Editing a nanobody against Rpo11

The starting design is a nanobody modelled against Rpo11, an RNA polymerase subunit from unclassified Euryarchaeota. Nothing here is measured: structures and binding effects alike are computed predictions.

Target: MPVKVLQQDKTELRVRFIGESHTSLQVLRERLNSDKGVDYANYFPGHPDLDEPEFFIRTNKGVDPAKLLKKLLSDIQGDYTALKI

Starting nanobody: EVQLVESGGGLVEAGGSLRLSCVASGLTIDDIMMAWFRQVPGQEREFVSHILDFLDYTYYADSVKGRFTISRDNAKNAMYLQMNELKPDDTAVYYCAADDDPDNDRVGEDAFNFWGQGTQVTVSS

A model of the two together, with the target as the first chain:
């Protein structure tokens, strides 16, 4: 899954997902908003002509936004595998 | 048994360059966060840089940004630190560190559970 880093800082990360379905991104948004390591997360659906949604993630002190994102994506992937139809 | 072994330290004049290496055994580095820390005797360890094989993610302390470059070679199971424009203030023992827990989203010294023995870098004025 292609992901482009647009901005990064000690506790902030803005990324763009390329070619990802809106259903998968809604799951990610729900996980980010419920994760105790996330101070604030926001989803930007992107320009209709570009179809390239973005996330902004701000983590609490001592939580790395890239490690957190990797953890959540891995958890989401595992849930899909366990629920295969 | 996990081991991290640093090498490439030495004595260099200010303005010079060094490349540090960290070779891991007993642990595959291609999917975990690796970091460089440094320590001057009598002071606490200072974060230098970390790298994660996800999003090509690297991060640098302000004091080294633009002068140091962290990298990895997964085929050799090694991490590197290219240090350019070295200053006397860069004199320290440099440690590599690893965090192999996929559920750990923490950073900082206490987030890393594997450490090397360190390599001395001395920058003369």
């Amino acid at each position: 899954m292609p992901v482009k880093v647009l901005q990064q800082d000690k506790t902030e990360l803005r990324v763009r997902f390329i070619g990802e379905s809106h259903t998968s991104l809604q799951v990610l948004r729900e996980r980010l908003n419920s994760d105790k390591g996330v101070d604030y997360a926001n989803y930007f659906p992107g320009h209709p002509d570009l179809d390239e949604p973005e996330f902004f993630i701000r983590t609490n002190k001592g939580v790395d936004p890239a490690k957190l994102l990797k953890k959540l994506l891995s958890d989401i992937q595992g849930d899909y595998t366990a629920l295969k139809i | 048994e996990v081991q991290l072994v640093e090498s490439g330290g030495g004595l260099v004049e200010a303005g010079g360059s060094l490349r540090l290496s960290c070779v891991a055994s007993g642990l595959t580095i291609d999917d975990i966060m690796m970091a460089w820390f440094r320590q001057v005797p009598g002071q606490e360890r200072e974060f230098v840089s970390h790298i994660l094989d996800f999003l090509d993610y690297t991060y640098y302390a302000d004091s080294v940004k633009g002068r140091f470059t962290i990298s990895r070679d997964n085929a050799k199971n090694a991490m590197y630190l290219q240090m350019n424009e070295l200053k006397p203030d860069d004199t320290a023992v440099y440690y590599c560190a690893a965090d192999d827990d996929p559920d750990n989203d923490r950073v900082g010294e206490d987030a890393f559970n594997f450490w090397g023995q360190g390599t001395q870098v001395t920058v003369s004025s």

Numbering is sequential along each chain, with no antibody scheme. The nanobody lies along a target helix. In CDR2, Leu52 and Phe54 rest against the target's Ala66 and Lys70, while Leu55 reaches its strand residues Val3 and Val5. Asp31 in CDR1 and Asp99 and Asp105 in CDR3 form salt bridges with the target's Lys70, Lys67 and Lys71, respectively. Each mutant is built on and compared with the reference, the best nanobody so far.

Q: Are Asp31Trp, Pro102Asp and Val107Lys together likely to be harmful to binding?

A: Yes, likely very harmful, and the mutant has no reliable placement. Asp31 can no longer pair with the target's Lys70, and a lysine replaces the valine lying against its Gly62 and Asp64. Pro102 only grazes the target. No single edit can be blamed.

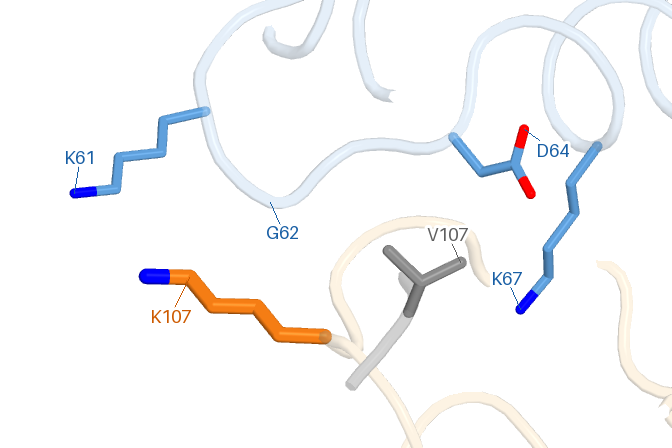
Val107Lys near the target's Gly62 and Asp64, with the old side chain gray, the new one orange and target residues blue. Throughout, dashed lines are the polar contacts of just the one model drawn; the discussion ignores those that don't recur across predictions.

Q: If I introduce Tyr57Ser, does predicted binding go down?

A: No, it goes up, and this mutant becomes the reference. The tyrosine lies against the target's Gln8, Asp64 and Ala66, hydrogen-bonding to Asp64. Serine bonds to Gln8 instead, and the binder's Leu55 now reaches the target's Leu13. The smaller side chain may let CDR2 settle better, despite some lost contacts elsewhere.

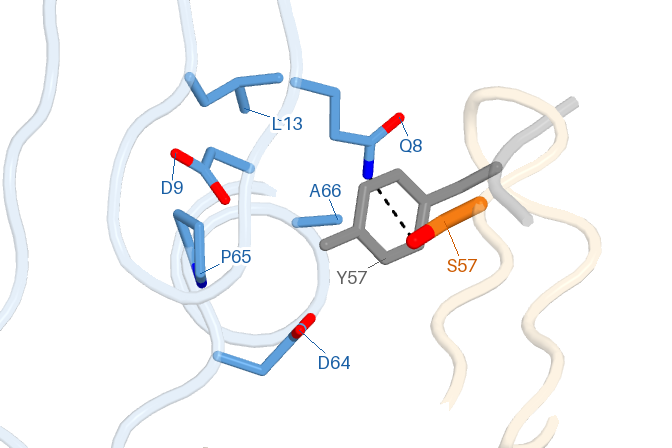
Tyr57Ser beside the target's Gln8, Asp64 and Ala66.

Q: With Asp31Trp, Leu55Met and Asp105Glu, is modelled binding tightened or loosened?

A: Much loosened, by the look of it. Tryptophan touches the target's Lys70 but forfeits the salt bridge, a plausible cost. Methionine keeps leucine's contacts and adds the target's Leu69. Glutamate, like aspartate, pairs with the target's Lys71 while staying near its similarly charged Asp35.

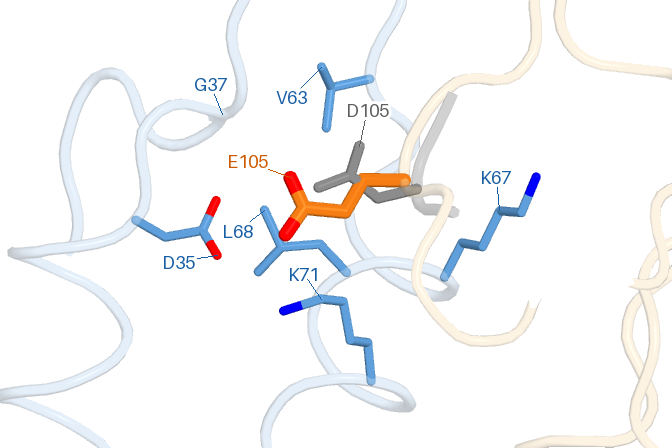
Asp105Glu among the target's Asp35, Leu68 and Lys71.

Q: Is the mutant with Leu55Ile, Pro102Leu and Asp105Tyr predicted to bind worse than the reference?

A: Yes, far worse, and its position is uncertain. The edits reshape the side chain against the target's Val3, Val5 and Leu13, remove a loop-stiffening proline, and give up the salt bridge to its Lys71. Their effects cannot be separated.

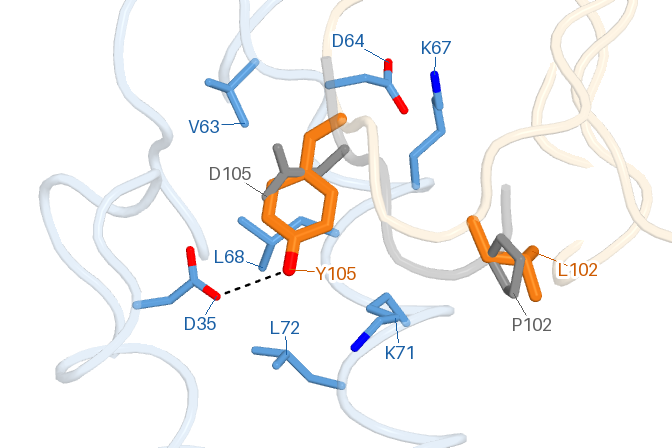
Asp105Tyr and Pro102Leu with the target's Asp35, Lys67 and Lys71.

Q: Would Phe54Thr, Asp99Phe and Asp105Thr be expected to harm binding?

A: Yes, severely, with no dependable docking. Threonine is too small to match the ring that covers the target's Ala66, Leu69, Lys70 and Leu73. The acids pairing with its Lys67 and Lys71 also disappear.

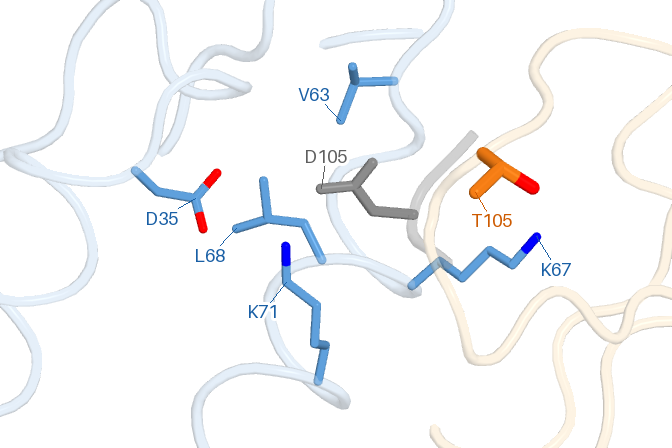
Asp105Thr, overlaid on the reference pose, near the target's Leu68 and Lys71.

Q: If I introduce Leu52Tyr, Asp99Gln and Asp105Tyr, does computed binding drop?

A: No, it rises, and this is the new reference. Tyr105 lies against the target's Val63, Lys67, Leu68 and Lys71, and hydrogen-bonds to its Asp35 and Gly37 backbone. Replacing an acid near another acid with a hydrogen-bond donor plausibly helps, though the earlier Tyr105 mutant shows this is no guarantee. Tyr52 keeps leucine's contacts and adds the target's Lys70, while Gln99 merely brushes its Lys67. The gain comes despite losing the salt bridges at binder positions 99 and 105. The binder's His50 and Ser57 now bond to the target's Asp64.

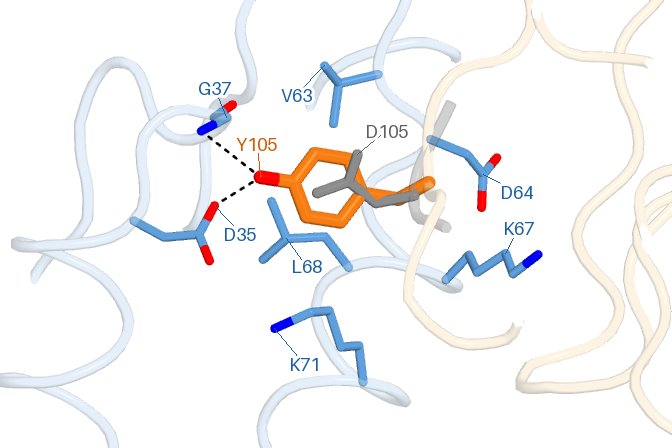
Asp105Tyr among the target's Asp35, Gly37, Val63 and Leu68.

Q: With Asp30Ser, Tyr52Leu and Gln99Asn, is predicted binding tightened or loosened?

A: Greatly loosened, it appears. Binder position 30 has no steady contact either way, and Asn99 gains a hydrogen bond to the target's Lys67. However, Leu52 no longer reaches the target's Lys70, and the binder's Asp31 loses its salt bridge there. A weaker hold on that lysine may contribute.

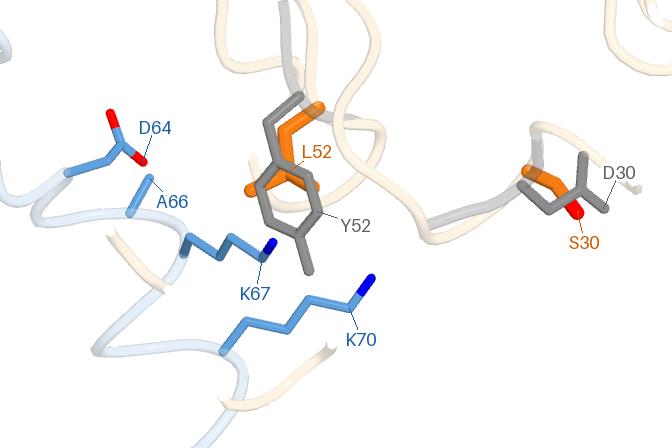
Tyr52Leu and Asp30Ser with the target's Ala66, Lys67 and Lys70.

Q: Is the Pro102Tyr mutant expected to bind worse than the reference?

A: Yes, worse. Where proline only skims the helix, tyrosine touches the target's Lys71 and Ser74 and hydrogen-bonds to its Asp75 and Lys71 backbone. Yet the binder's Tyr105 loses its bond to the target's Gly37. Proline may hold CDR3 in a shape worth more than the added contacts.

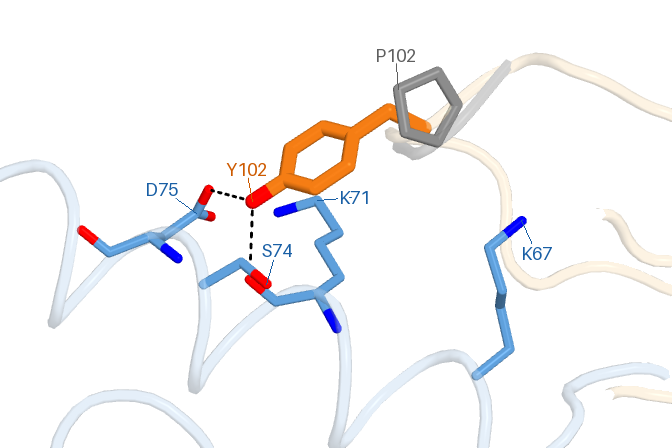
Pro102Tyr beside the target's Lys71, Ser74 and Asp75.

Q: Are Gln99Asn, Asp103Arg and Arg106Tyr likely to hurt binding?

A: No, they are likely beneficial, and the reference takes on all three. At binder position 103, an acid near the target's Asp75 gives way to an arginine that pairs with it, albeit close to the positive Lys71. Tyr106 rests on the target's Val63, whereas arginine hardly reaches its Gly62. Asn99, like glutamine, only grazes the target's Lys67. Charge matching and added packing could both contribute.

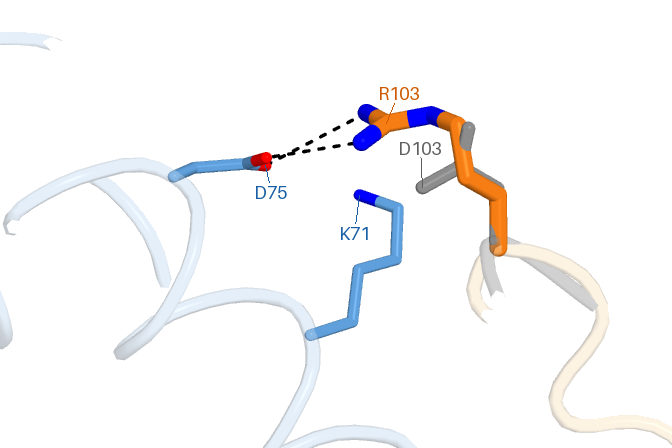
Asp103Arg with the target's Lys71 and Asp75.

Q: If I introduce Asp31Thr, Tyr52Arg and Phe54His, does modelled binding go down?

A: Yes, it drops sharply, leaving no trustworthy complex. The acid paired with the target's Lys70 goes, a positive charge replaces the ring beside its Lys67, and a more polar ring replaces the one on its Leu69 and Leu73. Each could suit this helix poorly.

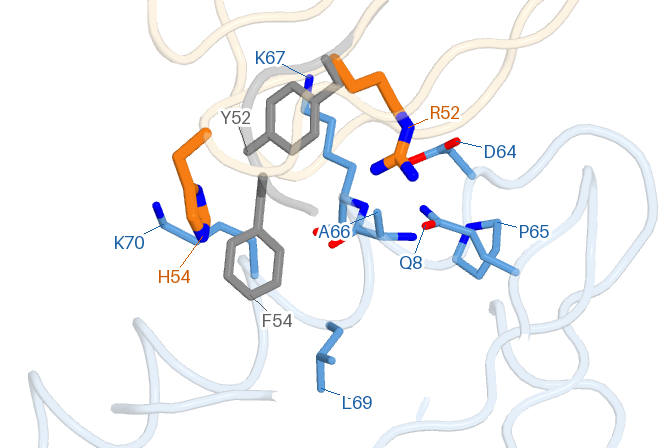
Tyr52Arg and Phe54His, overlaid on the reference pose, near the target's Ala66, Lys67 and Lys70.

Q: Do Phe54Tyr, Leu55Val and Tyr59Gly tighten or loosen predicted binding?

A: They seem to loosen it greatly, and the placement is unreliable. The edits add a hydroxyl to a ring on the target's leucines, shorten the side chain on its strands, and remove the tyrosine against its Asp9 and Lys10. Lost packing is a possible cause.

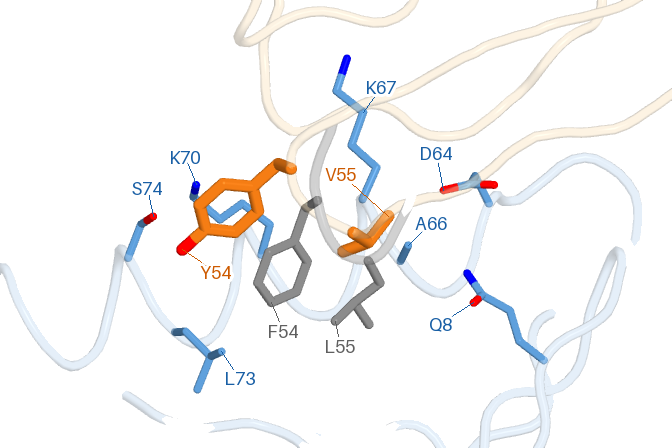
Leu55Val and Phe54Tyr, overlaid on the reference pose, near the target's Gln8, Ala66 and Leu73.

Q: Is the mutant with Met33Leu, Tyr105Thr and Tyr106Glu a worse predicted binder than the reference?

A: Yes, worse. Thr105 keeps the backbone bond to the target's Asp64 but cannot reach its Asp35 or Gly37. Glu106 scarcely meets the target's Val63, and Leu33 loses methionine's contact with its Asp64. A new bond from the binder's Asn99 to the target's Lys67 apparently does not compensate.

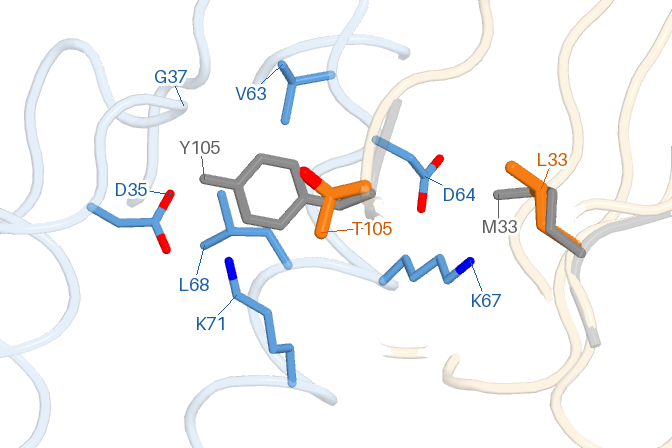
Tyr105Thr and Met33Leu with the target's Asp35, Asp64 and Lys67.

Q: Are Tyr52Phe, Ser57Arg and Tyr59Trp likely to be harmful to binding?

A: Yes, likely very harmful, with no clear binding position. Binder position 52 loses its hydroxyl, while bulkier residues replace the serine bonded to the target's Asp64 and the tyrosine bonded to its Asp9 backbone. Crowding is conceivable but unconfirmed.

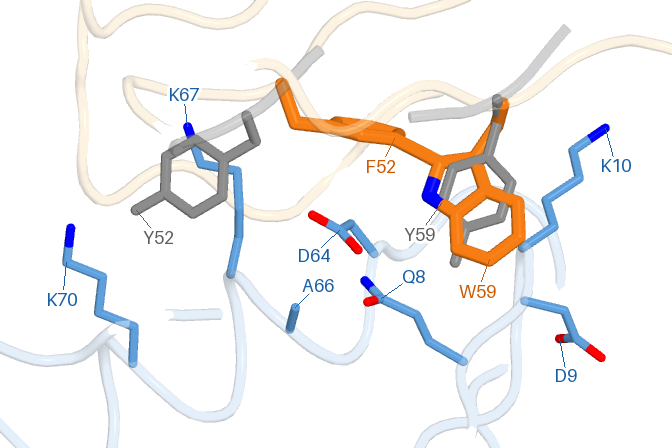
Tyr59Trp and Tyr52Phe near the target's Asp9, Lys10 and Lys67.

Q: If I introduce Met33Lys, Tyr52Glu and Leu55Phe, does computed binding fall?

A: Yes, steeply, and the model cannot place the mutant with confidence. Charges replace the two side chains packed against the target's Lys67, and phenylalanine may be too bulky for the leucine site by its Val3, Val5 and Leu13.

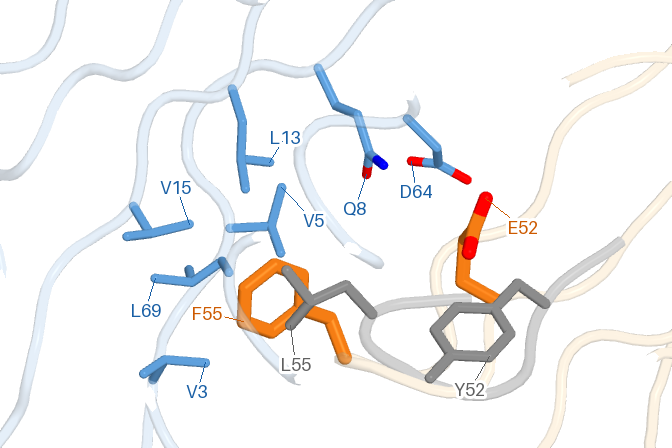
Leu55Phe and Tyr52Glu with the target's Val3, Val5, Leu13 and Asp64.

Q: With Tyr52Gln, Tyr59Thr and Tyr105Val, is modelled binding tightened or loosened?

A: Much loosened, by the look of it. Each smaller side chain loses part of the target: Gln52 loses Ala66, Thr59 loses Asp9, and Val105 loses Asp35 and Gly37. The binder's Asp53 gains a salt bridge to the target's Lys67, but its Asp31 loses the one to Lys70.

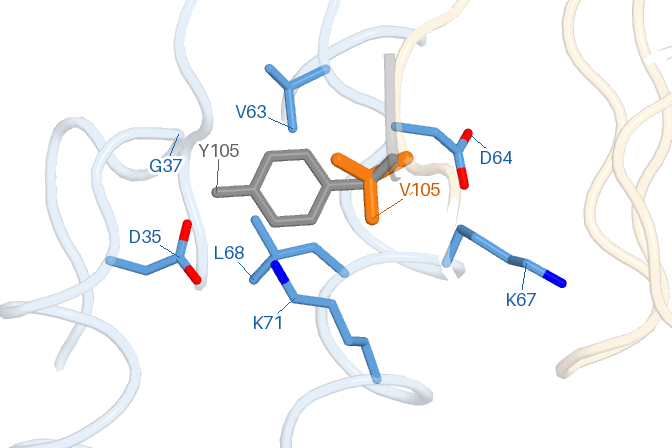
Tyr105Val among the target's Asp35, Val63 and Leu68.

Q: Is the mutant with Ser57Gly, Tyr59Gly and Tyr105Phe expected to bind worse than the reference?

A: Yes, far worse, with no credible docking. Every edit removes a hydroxyl from a side chain that hydrogen-bonds to the target, at its Asp64, Asp9, or Asp35 and Gly37. The glycines may also make CDR2 too flexible.

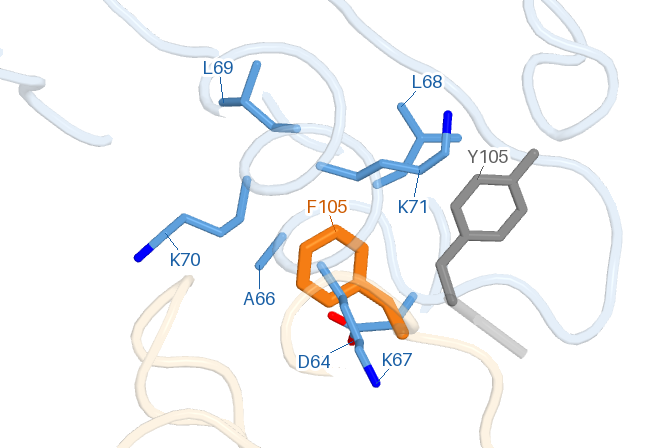
Tyr105Phe, overlaid on the reference pose, near the target's Asp64, Leu68 and Lys71.

The best design carries Leu52Tyr, Tyr57Ser, Asp99Asn, Asp103Arg, Asp105Tyr and Arg106Tyr. It is predicted to bind far better than the start, with a confidently modelled interface.

Final nanobody: EVQLVESGGGLVEAGGSLRLSCVASGLTIDDIMMAWFRQVPGQEREFVSHIYDFLDSTYYADSVKGRFTISRDNAKNAMYLQMNELKPDDTAVYYCAANDDPRNYYVGEDAFNFWGQGTQVTVSS

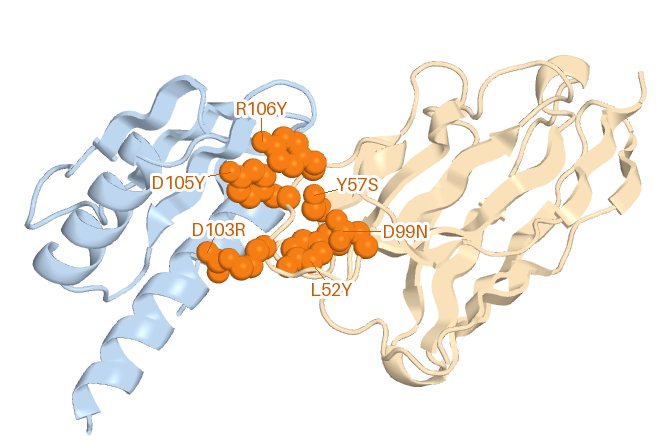
The final complex, with the target pale blue, the binder pale orange and side chains that differ from the start as orange spheres.

Against this target, the predictions favor packing along the helix combined with well-placed polar bonds. In CDR2, they favor Tyr52 and Phe54 on the helix, Leu55 on the strands, a small Ser57 by the target's Asp64, and Tyr59 by its Asp9. In CDR3, they favor Tyr105 reaching the target's Asp35 and Gly37, Tyr106 on its Val63, and proline at binder position 102. The favored charges are the binder's Asp31 facing the target's Lys70 and the binder's Arg103 facing the target's Asp75, while binder position 99 can be neutral.

The predictions discourage charges at binder position 52, replacing Phe54 or Leu55, and shrinking Tyr59 or Tyr105. Only Tyr57Ser and Pro102Tyr are tested alone, so the other preferences are inferred from combined edits.